Reshaping a nanobody against a Chloroflexota redoxin

The target is a redoxin domain-containing protein from Chloroflexota, or possibly one domain of it: MATNSVQIGAPAPAFQLTALGSKRTISLEHCRNTALLLVFHDQNSVADVQAMQEAVRMRYPDASRLLTPSVVNMSAVPVFLRSVAEQVMQSAYAKAADAMPPGLDVADYVVILLDWDGAVSKRYNARKISNAPLLTLIDGAGIVRGVHQGGDLTTAALTMLEGVVPLAD

The starting binder is a 119-residue nanobody, numbered sequentially along its chain: QVQLQESGGGLVQSGGSLRLSCAASRNISSSNTMGWYRQAPGNQRELVASITRGGGTNYVDSVKGRFTISRDIAENTVYLQMNSLNPEDTAVYYCKGYEGLLYVAIPYWGKGTQVTVSS

This is the structural model for those sequences.
């Protein structure tokens, strides 16, 4: 399996993952013409990440133009515990969905992808993310348009999105 | 259950200042990000400012240089200092916190405080 470098202006590494809750398939092929702001993070940054994702959605309300999926490396979970881990994650997702403001489609605002074997995280070079989430912006044509790792997520995300995702027609 | 209580809203003339406070009912060890949002009539609620667990701040462009978010960790309180207010800042201001549960954050909102800027 070839190791891809994530470089601005290059095609993004391929992936296909299933969203928690909605069971929606997220991949470059399924999301053609939709920009993806992938966020690789762990439990330590979840509040900061979700705050960024909500701020981005408020600026870019059209989910057909932009999704902000979280990618969570689950490779440390033993295989025999994956079903239990998924059930626990579904319960947490349901609590987050119940706390969302009315009028929002939860499946478009809370998109969590479980990277069970860690292959997608490795392919995107998501390393040392414990307090430094990794953002990767992929446009609707599947081209990498931005990469950021560290804090200050909201500013970084909004800066990268400018000129890549249209605000309105 | 965590409760957030805003204070410091009111009526102020254009060019004036207000300081909003948001007190949490208890220490929120998993709530590492706090923020201020606002909602004017007929509009969607928008982010105004946020502060992360490491102290990093973010502001919407319309308030940069005029508003300052800060927190007092010992008091579980977040502040929004609002200077050079103009009528476009009129809104209900909401404090928001997050409590992490696994890989999702559960948001908690305050009830809001009205800020009215007269011309």
């Amino acid at each position: 399996m070839a190791t891809n470098s994530v470089q601005i202006g290059a095609p993004a590494p391929a992936f296909q993952l299933t969203a928690l809750g909605s069971k929606r398939t997220i991949s470059l092929e399924h999301c053609r013409n939709t920009a993806l702001l992938l966020v690789f993070h762990d439990q330590n940054s979840v509040a900061d990440v979700q705050a960024m994702q909500e701020a981005v959605r408020m600026r870019y309300p059209d989910a057909s133009r932009l999704l902000t999926p979280s990618v969570v490396n689950m490779s440390a979970v033993p295989v025999f515990l994956r079903s239990v881990a998924e059930q626990v994650m579904q319960s947490a997702y349901a609590k987050a969905a119940d706390a969302m403001p009315p009028g929002l489609d939860v499946a478009d605002y809370v998109v969590i992808l479980l990277d069970w074997d860690g292959a997608v995280s490795k392919r995107y070079n998501a390393r040392k993310i414990s307090n430094a989430p990794l953002l990767t912006l992929i446009d609707g044509a599947g081209i990498v348009r931005g990469v950021h790792q560290g804090g200050d997520l909201t500013t970084a995300a909004l800066t990268m999105l400018e000129g890549v995702v249209p605000l309105a027609d | 259950q965590v409760q957030l209580q805003e204070s410091g809203g009111g009526l102020v003339q254009s060019g004036g200042s207000l300081r909003l406070s948001c007190a949490a009912s208890r220490n929120i060890s998993s709530s590492n990000t706090m923020g201020w949002y606002r909602q004017a009539p007929g509009n969607q609620r928008e982010l105004v400012a946020s502060i992360t667990r490491g102290g990093g701040t973010n502001y919407v462009d319309s308030v940069k240089g005029r508003f300052t978010i800060s927190r007092d960790i010992a008091e579980n309180t977040v502040y929004l200092q609002m200077n050079s207010l103009n009528p476009e800042d009129t809104a209900v201001y909401y404090c928001k916190g997050y409590e992490g549960l696994l890989y999702v954050a559960i948001p908690y909102w305050g009830k809001g405080t009205q800020v009215t800027v007269s011309s």

The site spans the target's helix around Val46 to Met58, a largely nonpolar stretch from Val88 to Ala99, and nearby loops. The binder's CDR3 reaches both helical regions, while CDR1 and CDR2 sit near target Asp48. All structures and binding outcomes here are computed, with no experimental measurements. Each round alters the best design so far, called the reference.

Round one is Asn32Ser + Arg53Thr, and the predicted complex is about equally stable. In CDR2, Arg53 hydrogen-bonds to target Asn131 and the backbone of Asn44, while the shorter threonine makes no lasting contact. CDR1 position 32 is marginal either way. The lost bonds apparently cost little, and the reference stays.

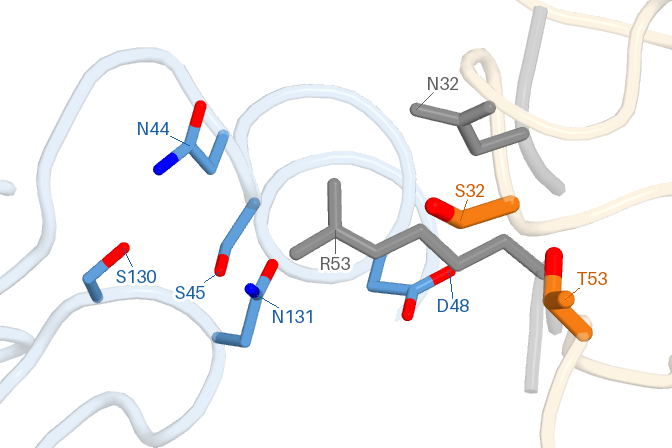
Arg53Thr + Asn32Ser near target Asn44, Asp48 and Asn131, with old side chains gray, new ones orange and target residues blue. Dashes in these pictures mark polar contacts in a single prediction; some don't hold up in repeat predictions, and the text doesn't count them.

Round two brings Thr33Ala + Gly56Asn, and predicted binding improves. In CDR1, alanine gives up threonine's hydrogen bonds to target Asp48 but still rests against it and Ala47. In CDR2, Asn56 reaches the backbone of target Gly151, where glycine had no hold. CDR3 also gains nonpolar contacts. Either substitution could be responsible, and both carry forward.

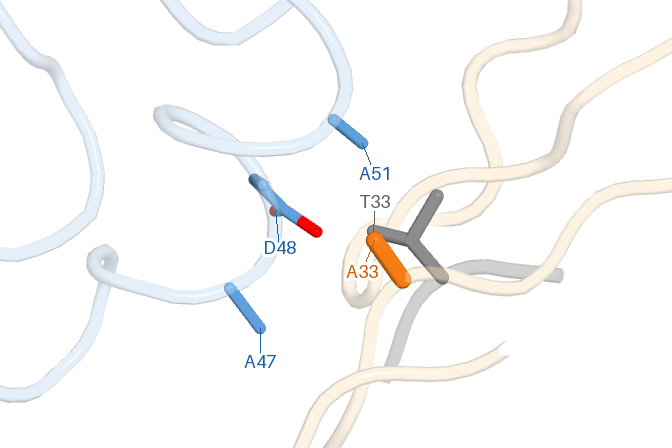
Thr33Ala beside target Ala47, Asp48 and Ala51.

With Arg53Lys + Leu101Val in round three, the complex is expected to form more readily. Lysine preserves the positive charge and the hydrogen bonds to target Asn44 and Asp48. In CDR3, the smaller valine keeps target Ala92 but lets go of Val88. These contacts don't explain the gain, but the pair joins the reference.

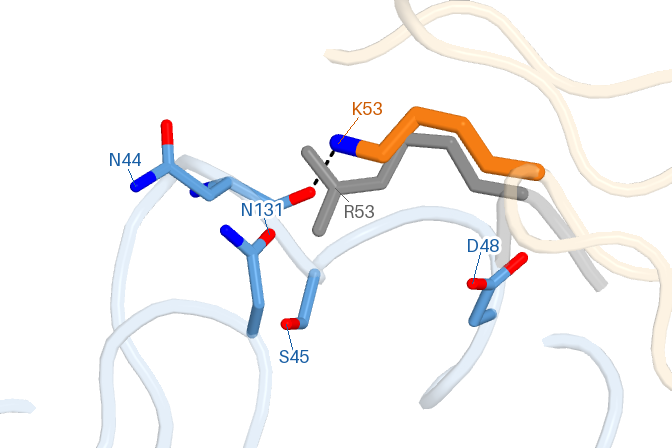
Arg53Lys with target Asn44, Asp48 and Asn131.

Round four's Asn56Gln + Val101Gly variant is predicted to bind far less strongly than the reference. The longer glutamine moves its hydrogen bonding from target Gly151 to Asp152. Glycine abandons target Ala92 and may loosen CDR3, which could outweigh the new polar contacts. Neither is kept.

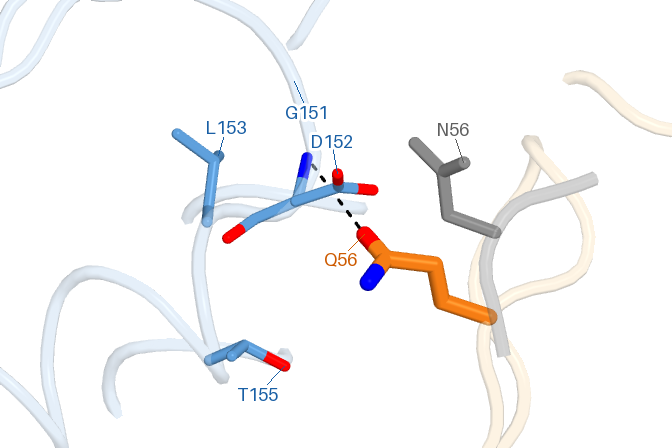
Asn56Gln along target Gly151, Asp152 and Leu153.

Following Ser31Phe + Leu102Glu in round five, the modelled complex is far less stable. CDR1's Ser31 only grazes target Ala47, whereas CDR3's Leu102 lies against target Ala85, Val88 and Met89. A charge on that greasy patch is a plausible culprit, but the variant's placement is too uncertain to read new contacts. The pair is dropped.

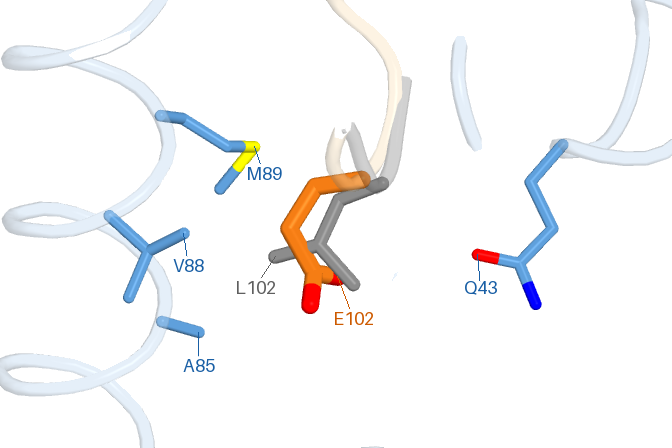
Leu102Glu by target Ala85, Val88 and Met89.

Round six makes one change, Asn58Tyr, and the outcome is a large improvement in predicted binding. At this CDR2 position, asparagine touches target Thr154, and tyrosine extends the contact to Leu158. The broad ring probably covers nonpolar surface that a short amide cannot reach. Tyr58 enters the reference.

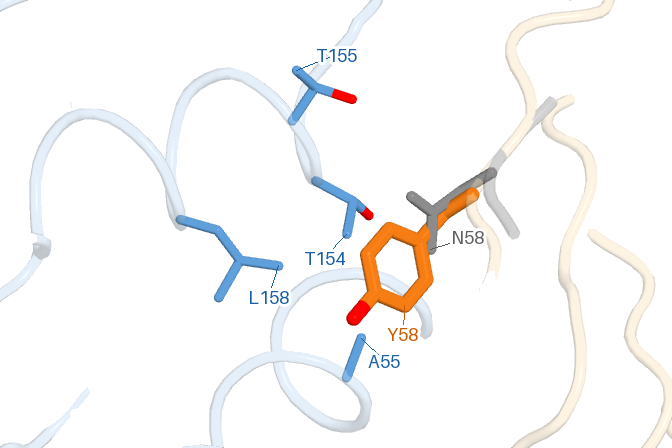
Asn58Tyr beside target Thr154, Thr155 and Leu158.

If the binder takes Lys96Gly, as in round seven, the complex is expected to form far less readily. This CDR3 lysine makes a salt bridge with target Glu54, which glycine cannot replace. Binder Tyr37, Lys53 and Tyr98 lose contacts too, suggesting that the charge pair helps seat the whole nanobody. Lys96 stays.

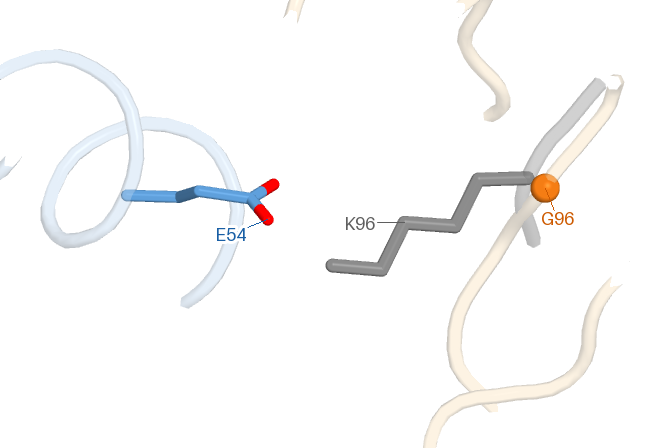
Lys96Gly opposite target Glu54.

Round eight tests Tyr58Ser + Tyr103Gly, which is predicted to bind much more weakly. Ser58 loses target Leu158 and only brushes Thr154. CDR3's Tyr103 fills a pocket lined by target Asp42, Gln43, Val72, Met74 and Met89, which glycine leaves nearly empty. Both losses probably matter, and the reference is unchanged.

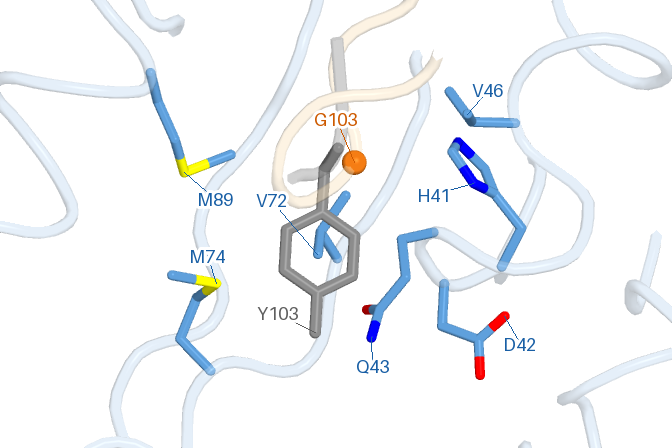
Tyr103Gly among target Asp42, Gln43, Val72, Met74 and Met89.

After Tyr103Ser + Pro107Phe in round nine, computed stability falls sharply. Serine is too small to fill the tyrosine's pocket, and phenylalanine replaces a rigid CDR3 proline lying against target Ala96 and Ala99. No reliable arrangement emerges for the complex, so either explanation remains a guess. Both are discarded.

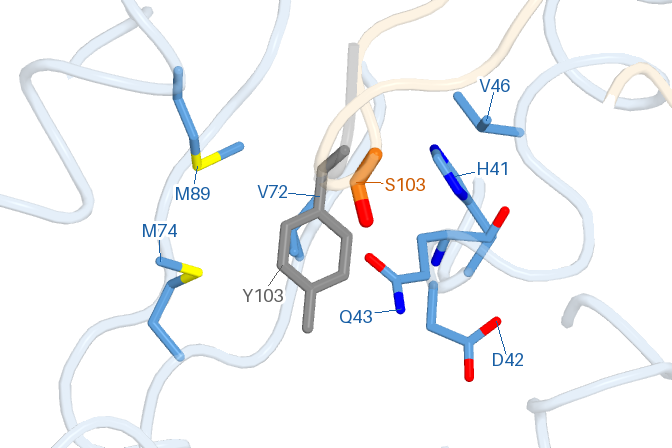
Tyr103Ser with target Gln43, Val72, Met74 and Met89.

Round ten changes CDR3 with Ala105Lys, and predicted binding declines steeply. Lysine still touches target Val46 and Gln50, but the bond from the binder's backbone to Gln50 disappears. Binder Ala33 also leaves target Ala47 and Asp48. Despite new contacts elsewhere, a long, charged side chain seems to disturb the fit, so alanine remains.

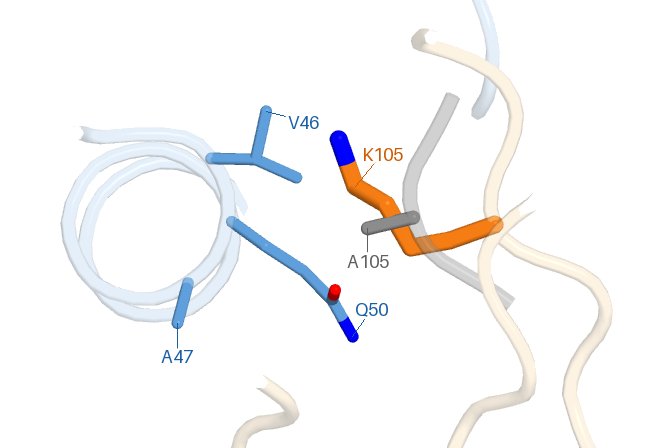
Ala105Lys against target Val46, Ala47 and Gln50.

With round eleven's Tyr98Phe + Leu102Ile, the complex is expected to form much less readily. Without its hydroxyl, CDR3 residue 98 loses the hydrogen bond to target Glu54, though the ring still meets Ala47, Gln50 and Ala51. Isoleucine, branched nearer the backbone, keeps target Val88 and Met89 but misses Ala85. Either loss could matter, and neither substitution is kept.

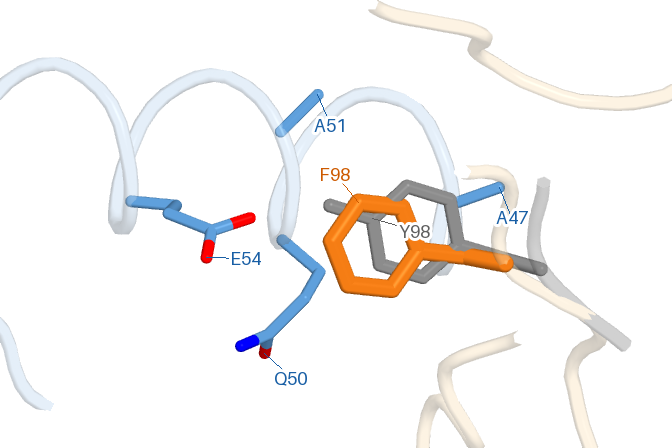
Tyr98Phe alongside target Ala47, Gln50, Ala51 and Glu54.

The round twelve variant, Thr52Ser + Gly100Thr, is predicted to bind more strongly. In CDR2, serine eases away from target Asp48, while in CDR3, threonine settles against target Val46, which glycine only skims. That added packing may help, as may new contacts from binder Tyr37, Ala105 and Pro107. Tyr98 loses its bond to target Glu54, so that bond looks dispensable here. This becomes the reference.

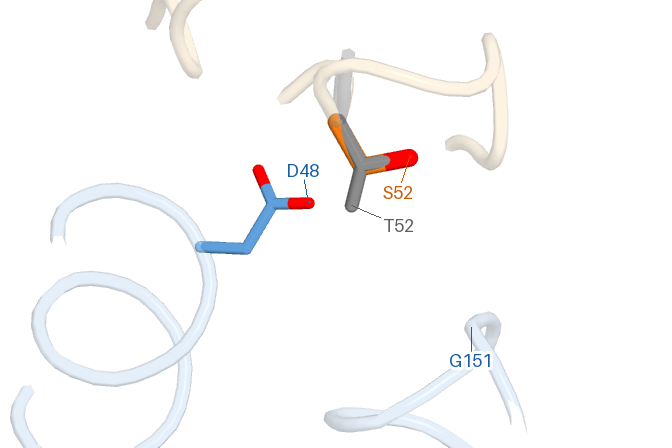
Thr52Ser near target Asp48 and Gly151.

Following Ser52Arg + Tyr98Leu in round thirteen, the predicted complex is much less stable. Arginine gains a salt bridge with target Asp48, and leucine touches Gln50 as well as Ala47. However, neighbouring binder Lys53 loses its bonds to target Asn44 and Asp48. Arginine may crowd this corner, or the missing ring may matter. The reference stands.

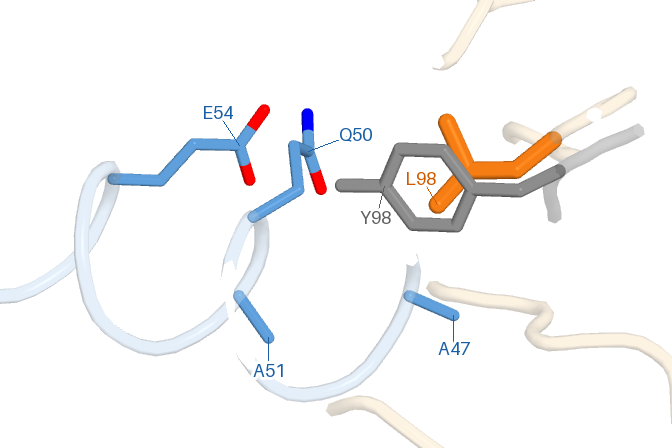
Tyr98Leu facing target Ala47, Gln50, Ala51 and Glu54.

Round fourteen introduces Lys53Phe + Val104Asn, and the outcome is a large drop in computed binding. Phe53 keeps only its backbone bond to target Asp48, losing those to Asn44 and Asn131. CDR3's Val104 nestles against target Met89, Ala92 and Tyr93. Asparagine bonds to the Met89 backbone but loses Tyr93, probably a poor trade in nonpolar surroundings. Neither carries forward.

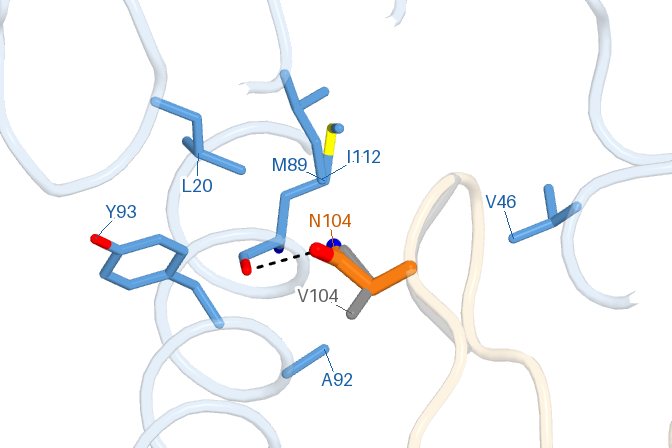
Val104Asn among target Met89, Ala92 and Tyr93.

If the binder undergoes Val104Tyr + Ala105Val, as in round fifteen, the complex is expected to form far less readily. Tyrosine leaves the valine's niche for target Lys95, and Val105 loses target Ala47 and the backbone bond to Gln50. The framework's Tyr37 and Arg45 shed contacts too. Added bulk seems to displace the loop, and the pair is set aside.

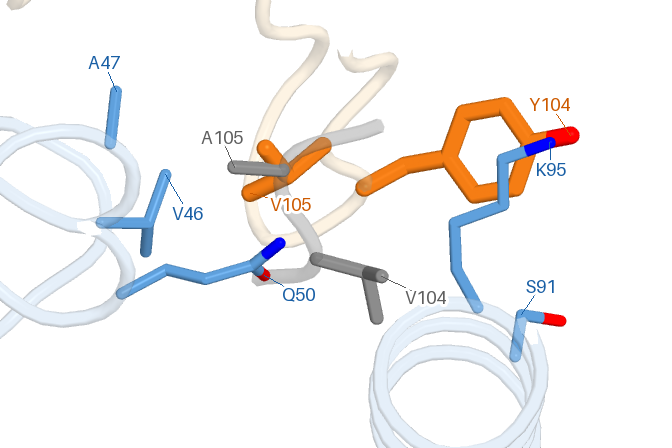
Val104Tyr + Ala105Val near target Val46, Gln50 and Lys95, with the old binder laid onto the new pose.

In round sixteen, the Tyr58Ser + Val104Pro variant is predicted to bind far more weakly than the reference. Serine again forfeits target Leu158. Proline keeps target Ala92 and Tyr93 and trades Met89 for Val110 and Ile112, but also constrains the backbone. Given round six, losing Tyr58 probably contributes, leaving proline's own effect unclear. Neither is adopted.

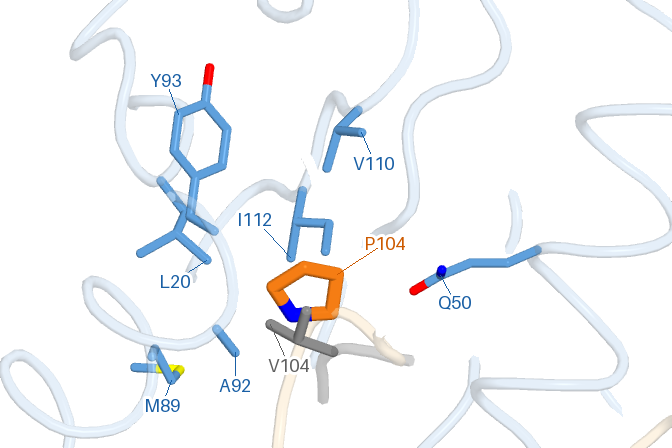
Val104Pro with target Met89, Ala92, Tyr93, Val110 and Ile112.

The best design is therefore the one from round twelve, carrying Thr33Ala + Thr52Ser + Arg53Lys + Gly56Asn + Asn58Tyr + Gly100Thr + Leu101Val. Its interface is modelled with confidence, and its predicted binding is far better than the start's: QVQLQESGGGLVQSGGSLRLSCAASRNISSSNAMGWYRQAPGNQRELVASISKGGNTYYVDSVKGRFTISRDIAENTVYLQMNSLNPEDTAVYYCKGYETVLYVAIPYWGKGTQVTVSS

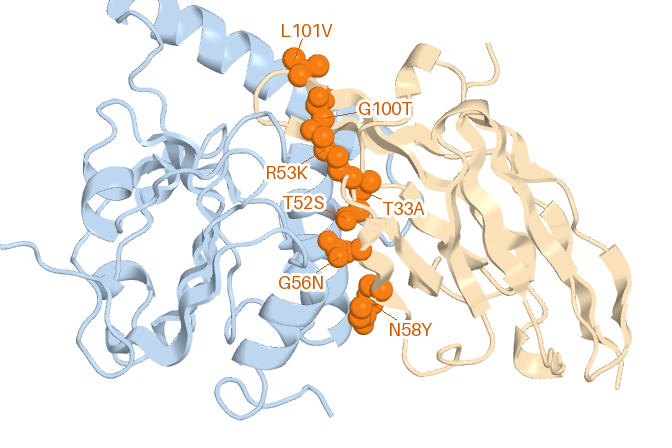
The final complex, with the target pale blue, the binder pale orange and side chains that differ from the start as orange spheres.

For this target, the predictions most clearly favor three features, each tested alone: an aromatic residue at binder position 58 covering target Thr154 and Leu158, a lysine at 96 pairing with target Glu54, and a small residue at 105 beside target Val46 and Gln50.

Paired substitutions suggest the rest. The predictions favor a CDR3 with Leu102 and a compact, nonpolar Val104 around target Met89, Tyr103 filling the pocket by target Val72 and Met74, and Tyr98 and Thr100 along the Val46 helix. Near target Asp48, they favor small residues at binder positions 33 and 52, with lysine at 53. Avoid charge on the nonpolar patch, extra bulk at 104 and 105, and shrinking the tyrosines. A new hydrogen bond or salt bridge is not expected to rescue a design that loses its fit elsewhere.